Engineer: The target is an exo-alpha-sialidase from an unclassified Paenibacillus, with this sequence: MYATWNDARAGYTDVLLSESPDGLLWSDPISITGAPPGTQNFFPSITVSPFAGTIRVIYYSNRIDGFLLDVFVAESFDGGASFSNRRITTTSFNPNGNSPVPTVLIGDYITAATFAPDNLAAVWMATTPPTGKLDVYYGT

The starting minibinder is: GEETYDLQDGDQLTVELEGDSADELQAVPPSFRDPDTGDWTVFVIVEDEFGAQLTFFQALFDADVLVEEREFEYEDVTITVRLRRR

Computed backbone of the complex, before any changes:
Amino acid sequence: MYATWNDARAGYTDVLLSESPDGLLWSDPISITGAPPGTQNFFPSITVSPFAGTIRVIYYSNRIDGFLLDVFVAESFDGGASFSNRRITTTSFNPNGNSPVPTVLIGDYITAATFAPDNLAAVWMATTPPTGKLDVYYGT
Amino acid sequence: GEETYDLQDGDQLTVELEGDSADELQAVPPSFRDPDTGDWTVFVIVEDEFGAQLTFFQALFDADVLVEEREFEYEDVTITVRLRRR
């Protein structure tokens, strides 16, 4: 059983992970993003492979651009002992979609799932140029 | 409670939670400065004391306003977000 969440310290946010075999005692949280200090990493969604035990957490991050967002996946193939991170998006997107009014909402529509034999299916909301409107995106 | 975050270039973000249930909540405010406009985008993620996300809000702060404030409501808690530019 795993829990992942946003953590804010020193003016930036990170994604943490903790593990509990029984839901009662939880391991000390660890950072899974490996992102440079000062980057924002948030809205994690976790999937654990029922086939291989691979832990995958997808999240939004500005780690490529500093302002524009991407979606990354943190993967562990060793039961959470170590994580590697890769970019899922091919083009960074504007968190506001060119709107001067904060009408764009990208939060809780990010979701990860696993399919056989050990593959990620990721779905997220992002802004689409040139209109800046929210759309649903898919990645692996 | 109240937290102040030092952002880029001396800008500061203050997040204050007030209300009967405020001590049961925490806010995580990832913030992004547009390099072209200087505007700040702030996502205000509201979590319970265990880090579970309950809701979120988004605010845009105009580069031309030195002190700008937004209020949000979650149940009996008022969340005030204030951006102060250097």
């Amino acid at each position: 059983m795993y829990a992942t969440w946003n953590d804010a310290r020193a003016g930036y946010t990170d994604v943490l992970l903790s593990e509990s075999p029984d839901g009662l005692l939880w391991s000390d949280p660890i950072s899974i993003t490996g992102a440079p200090p000062g980057t924002q990493n948030f809205f994690p969604s976790i999937t654990v492979s029922p086939f291989a035990g691979t832990i995958r957490v997808i999240y939004y991050s500005n780690r490529i651009d500093g302002f524009l967002l991407d979606v990354f996946v943190a993967e562990s193939f060793d039961g959470g002992a170590s994580f590697s991170n890769r970019r899922i998006t091919t083009t960074s997107f504007n968190p506001n979609g060119n709107s001067p009014v904060p009408t764009v909402l990208i939060g809780d529509y990010i979701t990860a799932a696993t399919f056989a034999p050990d593959n990620l299916a990721a779905v997220w909301m992002a802004t689409t140029p040139p209109t800046g409107k929210l759309d649903v995106y898919y990645g692996t | 409670g109240e937290e102040t975050y030092d952002l880029q270039d001396g800008d500061q973000l203050t997040v204050e939670l007030e209300g009967d249930s405020a001590d049961e909540l925490q806010a995580v405010p990832p913030s992004f400065r547009d390099p072209d406009t200087g505007d700040w985008t702030v996502f205000v993620i509201v979590e319970d004391e265990f880090g579970a996300q309950l809701t979120f809000f988004q605010a845009l702060f105009d580069a031309d306003v030195l002190v700008e404030e937004r209020e949000f409501e979650y149940e009996d808690v008022t969340i005030t977000v204030r951006l102060r530019r250097r």

Analyst: All structures and binding effects here are computed predictions, not laboratory measurements.

Engineer: What does Pro30Thr do in the binder?

Analyst: Predicted binding is greatly reduced. Pro30 sits in a binder loop, against the target's Thr13, Gln40 and Phe42. With threonine there is no reliable placement of the binder, so the new contacts are unknown. Proline's ring restricts the backbone and may hold this loop in shape. The starting design remains the current lead.

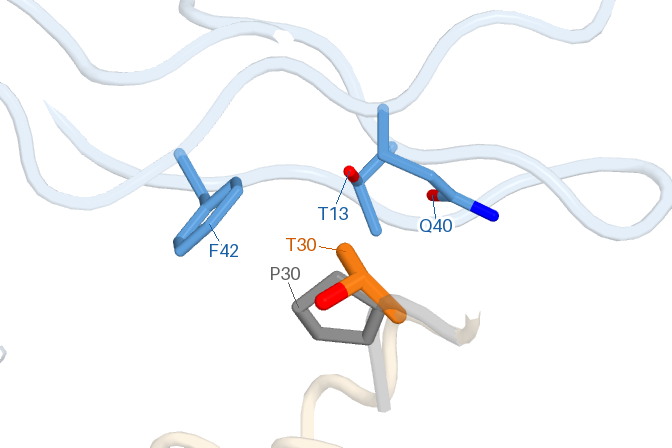
Pro30Thr laid onto the earlier design's pose, with the old side chain gray, the new one orange, and the target's Thr13, Gln40 and Phe42 blue. Only one of the repeated predictions is pictured each time, with dashes for its possible hydrogen bonds; some don't hold up in repeat predictions, and the text doesn't count them.

Engineer: And Ser31Asp, next door?

Analyst: Predicted binding is essentially unchanged, so the change is not kept. Ser31, on the binder's fourth strand, has a backbone hydrogen bond to the target's Gln40, whereas aspartate only grazes that residue. The bond appears to be dispensable here.

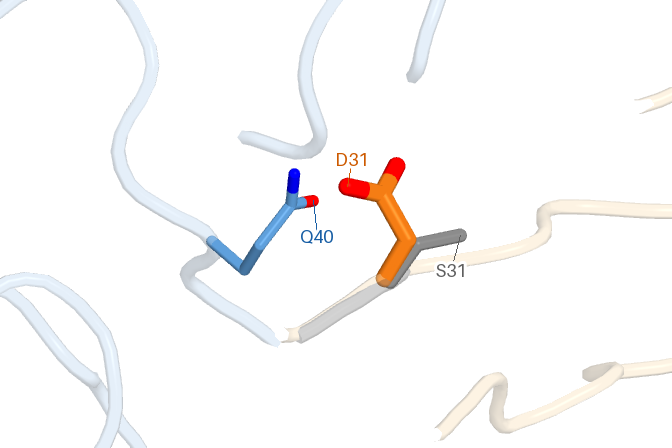
Ser31Asp beside the target's Gln40.

Engineer: How about Asp34Met/Gln58Val?

Analyst: That variant scores far below the current lead and is dropped. The binder's Asp34 rests against the target's Phe67, while its Gln58, on the sixth strand, hydrogen-bonds to the target's Asn96 and touches Pro102. Valine's side chain cannot make that bond, but the modelled complex is too uncertain to read, and either change could be responsible.

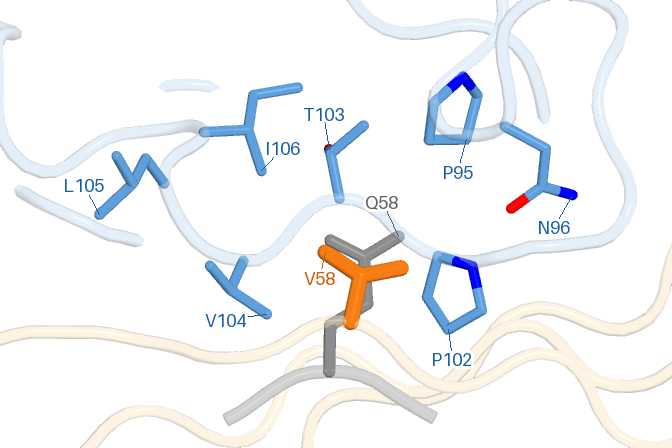
Gln58Val with nearby target residues, including Pro95, Asn96 and Pro102.

Engineer: What happens with Tyr5Val/Phe32Leu?

Analyst: Predicted binding is improved, and this becomes the current lead. On the binder's first strand, Tyr5 lies against the target's Gly11, which valine hardly reaches. On the fourth strand, Leu32 keeps phenylalanine's contacts with the target's Gln40, Asn62, Phe67 and Leu69, but trades Phe42 for Pro95. The smaller, branched side chain may fit this hollow better, though the pair does not separate the two effects.

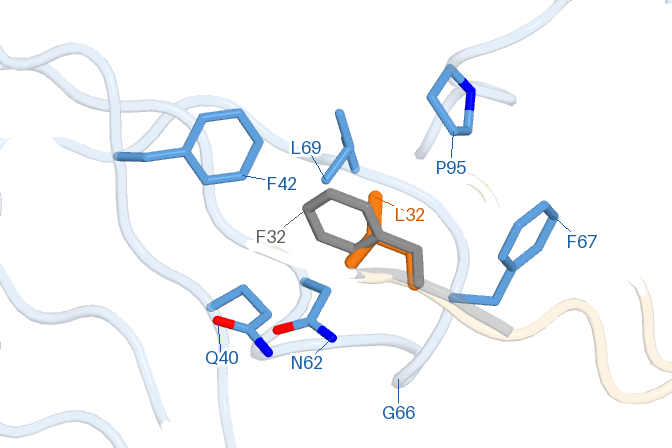
Phe32Leu among the target's Gln40, Phe42, Asn62, Phe67, Leu69 and Pro95.

Engineer: With those in place, what about Glu3Arg?

Analyst: It scores about level with the current lead and is not kept. Glu3, on the binder's first strand, has no lasting contact with the target, and arginine just brushes the target's Ala8. The position is probably too peripheral for a charge reversal to matter.

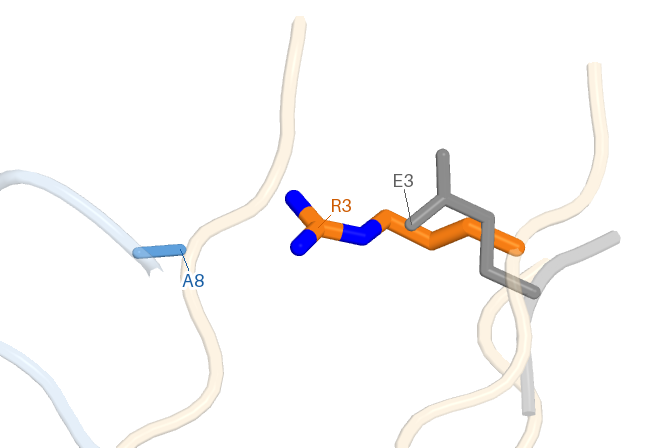
Glu3Arg near the target's Ala8.

Engineer: What is the effect of Pro30Asp?

Analyst: The predicted effect is strongly negative, so proline stays. Aspartate hydrogen-bonds to the target's Thr13 and still meets Phe42, but leaves Gln40. Elsewhere, the binder's Val28 loses the target's Ala8, its Ser31 loses the bond to Gln40, and its Gln58 loses a bond to the target's Pro95 backbone. The new bond apparently cannot offset this wider disturbance.

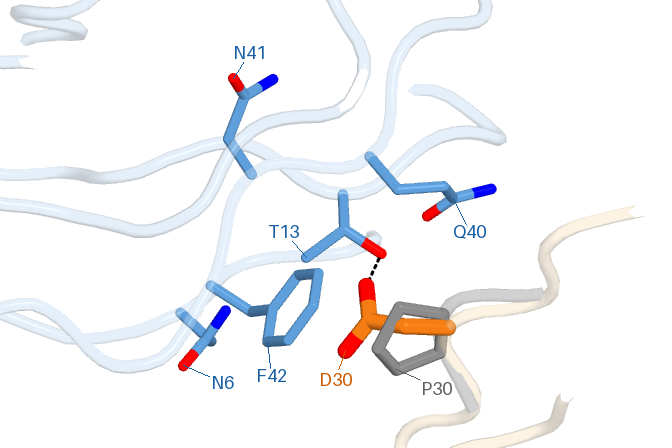
Pro30Asp with the target's Thr13, Gln40 and Phe42.

Engineer: And Glu47Arg?

Analyst: Predicted affinity is about the same, and the current lead stands. Glu47, on the binder's fifth strand, only skims the target's Asn6 in this design. Arginine forms a hydrogen bond to the Asn6 backbone, but that brings no clear gain, perhaps because fixing a long, flexible side chain in place has its own cost.

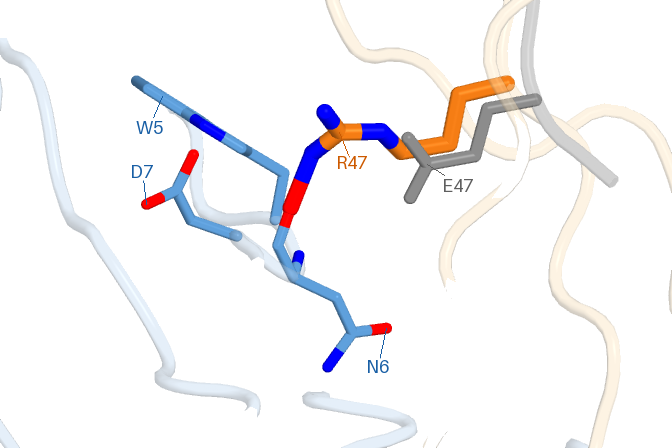
Glu47Arg beside the target's Trp5, Asn6 and Asp7.

Engineer: How does Val5Ala/Ser31Pro fare?

Analyst: It is expected to be a weaker binder, so neither change carries forward. Ala5 gives up valine's faint contact with the target's Gly11. Pro31 retains the backbone bond to the target's Gln40 and also leans against it. The binder's Leu60 gains the target's Val101, while its Val28 loses Ala8. Less coverage at position 5 or a proline straining the strand could each explain the result.

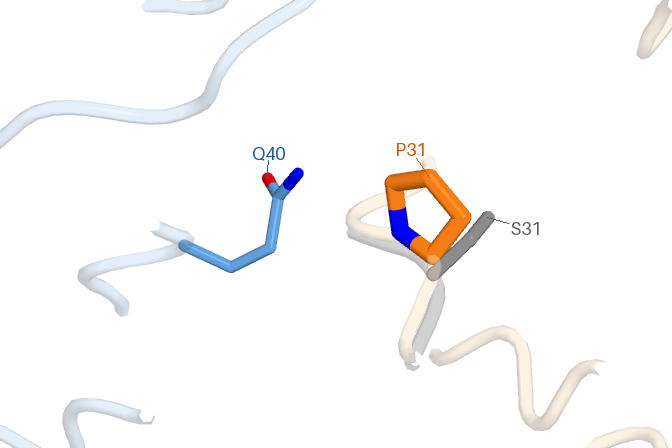
Ser31Pro next to the target's Gln40.

Engineer: What about Pro30Ile/Glu47Ala?

Analyst: Predicted affinity is lower, and the pair is set aside. Ile30 keeps proline's contacts with the target's Gln40 and Phe42 and adds Thr13. Ala47 no longer reaches the target's Asn6, although the binder's Ile45 now does. Losing proline is a plausible cause, but the alanine may contribute too.

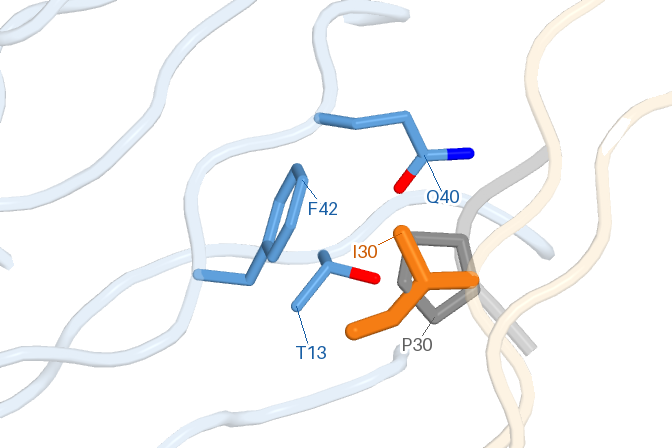
Pro30Ile against the target's Thr13, Gln40 and Phe42.

Engineer: And Pro30Leu on its own?

Analyst: This variant scores below the current lead and is not adopted. Leucine covers the target's Thr13 as well as Gln40 and Phe42, while the binder's Val28 loses the target's Ala8. A hydrophobic side chain touching the same surface does not seem to replace proline's compact shape.

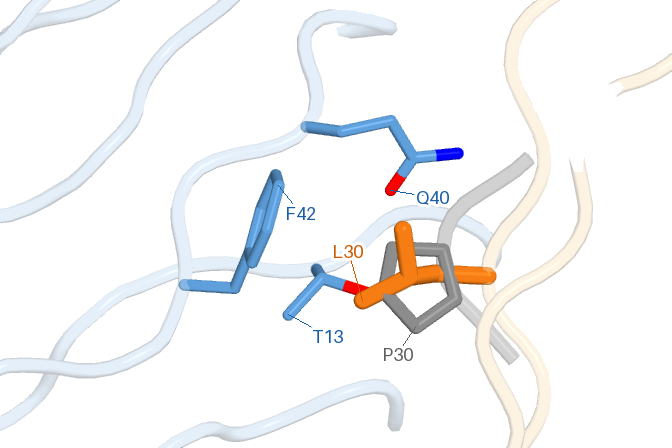
Pro30Leu with the target's Thr13, Gln40 and Phe42.

Engineer: What does Pro30Asn give?

Analyst: A large reduction in predicted binding, so proline stays. Like aspartate, asparagine hydrogen-bonds to the target's Thr13, keeps Phe42 and leaves Gln40. The binder shifts on the target, with its Val28 losing Ala8 and its Gln58 losing the bond to the Pro95 backbone. Since asparagine is neutral, charge alone is unlikely to explain the aspartate result.

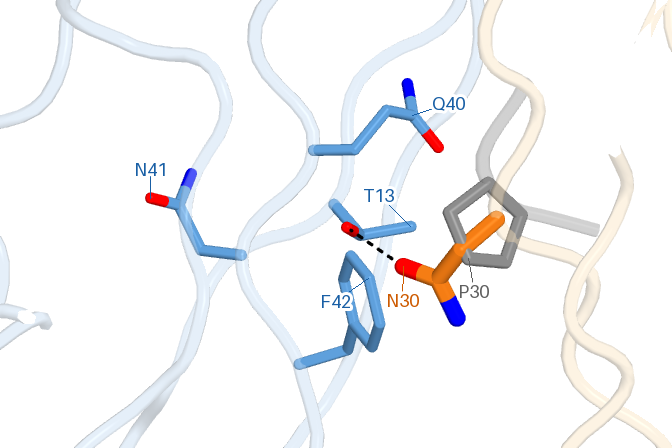
Pro30Asn near the target's Thr13, Gln40, Asn41 and Phe42.

Engineer: What about Leu32Phe/Leu60Trp?

Analyst: The predicted effect is negative, and both leucines are retained. Phe32 regains the target's Phe42 but gives up Pro95, which the binder's Phe43 also loses. Leu60, on the sixth strand, touches the target's Pro100, and tryptophan adds a bond to that residue's backbone and contact with Pro102. The result fits a preference for leucine at 32, but the bulky tryptophan could also be the cause.

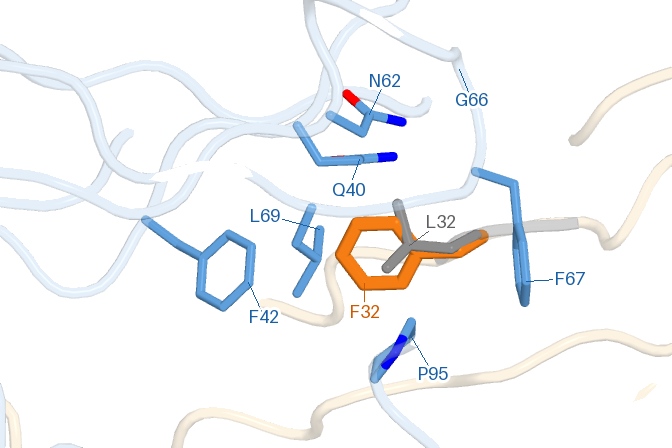
Leu32Phe among the target's Gln40, Phe42, Asn62, Phe67, Leu69 and Pro95.

Engineer: How does Asp34Phe do?

Analyst: Predicted affinity is far lower, so aspartate stays. Asp34 lies on the fourth strand against the target's Phe67, where an aromatic partner might look suitable, yet the variant has no dependable modelled arrangement. The contacts cannot tell us why. Aspartate may support the turn at the binder's Pro35, which would also fit the methionine variant.

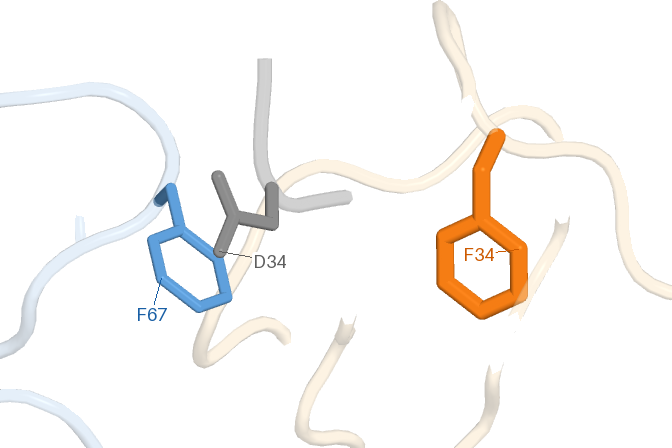
Asp34Phe laid onto the earlier design's pose, beside the target's Phe67.

Engineer: And Glu47Gln?

Analyst: This is expected to be a stronger binder, and it becomes the current lead. Where glutamate hardly meets the target's Asn6, glutamine settles against it and hydrogen-bonds to both its backbone and its side chain. The binder's Val28 and Ile45 also gain Asn6, although Val28 loses the target's Ala8 and Ser31 loses its bond to Gln40. An amide can both donate and accept hydrogen bonds, which probably makes it a better partner for asparagine than glutamate or arginine.

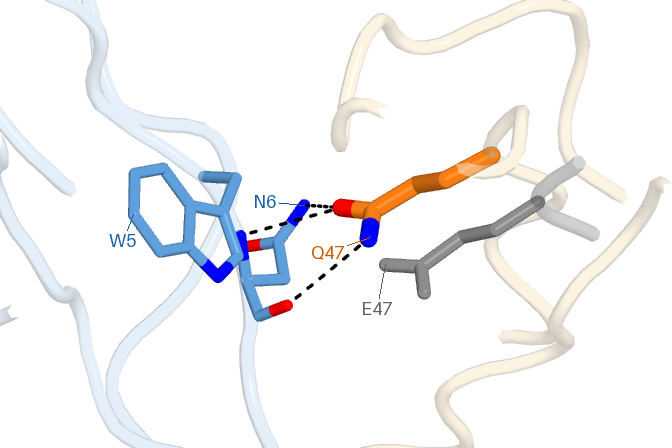
Glu47Gln beside the target's Trp5 and Asn6.

Engineer: On that background, what does Pro30Phe do?

Analyst: It scores far below the current lead and is dropped. Phenylalanine touches the target's Thr13, Gln40 and Phe42, just as proline does here, but its surroundings rearrange. The binder's Val28 trades the target's Asn6 and Thr13 for Ala8, and its Ile45 loses Phe42. New bonds from the binder's Ser31 to Gln40 and its Gln53 to Asn6 do not compensate. The large ring may displace its neighbors while also removing proline's rigidity.

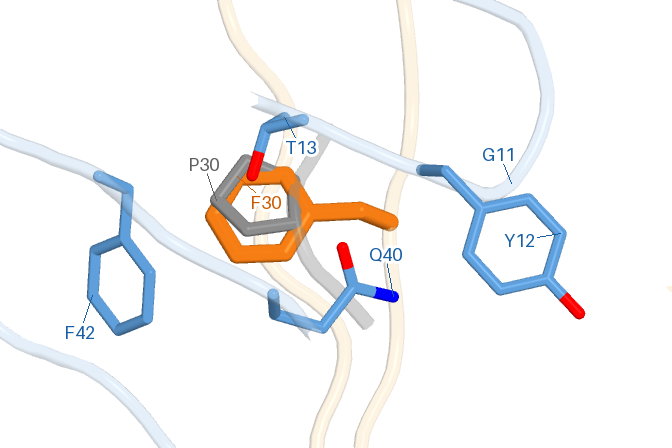
Pro30Phe with target residues including Thr13, Gln40 and Phe42.

Engineer: What about Val5Tyr?

Analyst: Predicted affinity is higher, making this the current lead. Valine scarcely reaches the target's Gly11, while tyrosine lies against both Gly11 and Ala8. Such small residues leave room for a flat ring to approach the backbone. Because this restores the starting residue, the earlier gain from Tyr5Val/Phe32Leu probably comes from leucine.

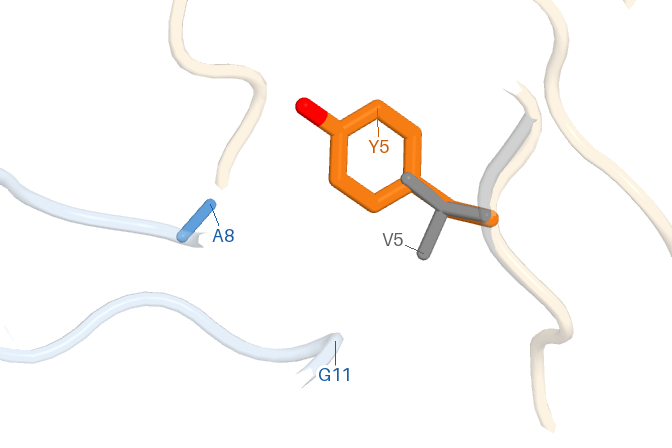
Val5Tyr against the target's Ala8 and Gly11.

Engineer: Which design is best overall?

Analyst: That last variant, which differs from the start by Phe32Leu/Glu47Gln. It is expected to be a much stronger binder than the starting design, and its interface is predicted with confidence. Its sequence is: GEETYDLQDGDQLTVELEGDSADELQAVPPSLRDPDTGDWTVFVIVQDEFGAQLTFFQALFDADVLVEEREFEYEDVTITVRLRRR

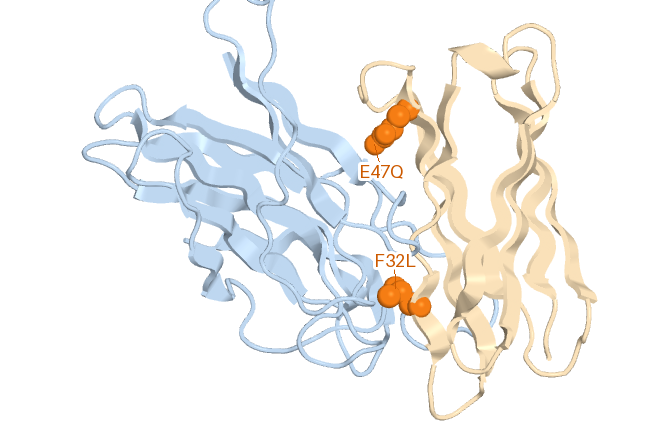
The whole final complex, with the target pale blue, the binder pale orange and the side chains that differ from the start as orange spheres.

Engineer: So what does this target want from a binder?

Analyst: The predictions favor a rigid proline at binder position 30 against the target's Thr13 and Phe42, and probably leucine at 32, beside the target's Phe67, Leu69 and Pro95. They also favor a neutral amide at 47 to pair with the target's Asn6, tyrosine over valine at 5 to cover Ala8 and Gly11, and keeping aspartate at 34.

The binder's Phe43, Ile45 and Phe56 form a hydrophobic face over the target's Phe42, Phe43, Leu105 and Ile106, and its Thr41 and Gln58 hydrogen-bond to the target's Asn96. None of these binder residues is varied alone, so their importance is inferred from contacts.

The predictions argue against replacing the binder's Pro30 or putting a bulky hydrophobic residue at 34, while the charged substitutions at 3, 31 and 47 make little difference. An added contact or hydrogen bond is no guarantee of better predicted binding, especially when neighboring contacts are lost.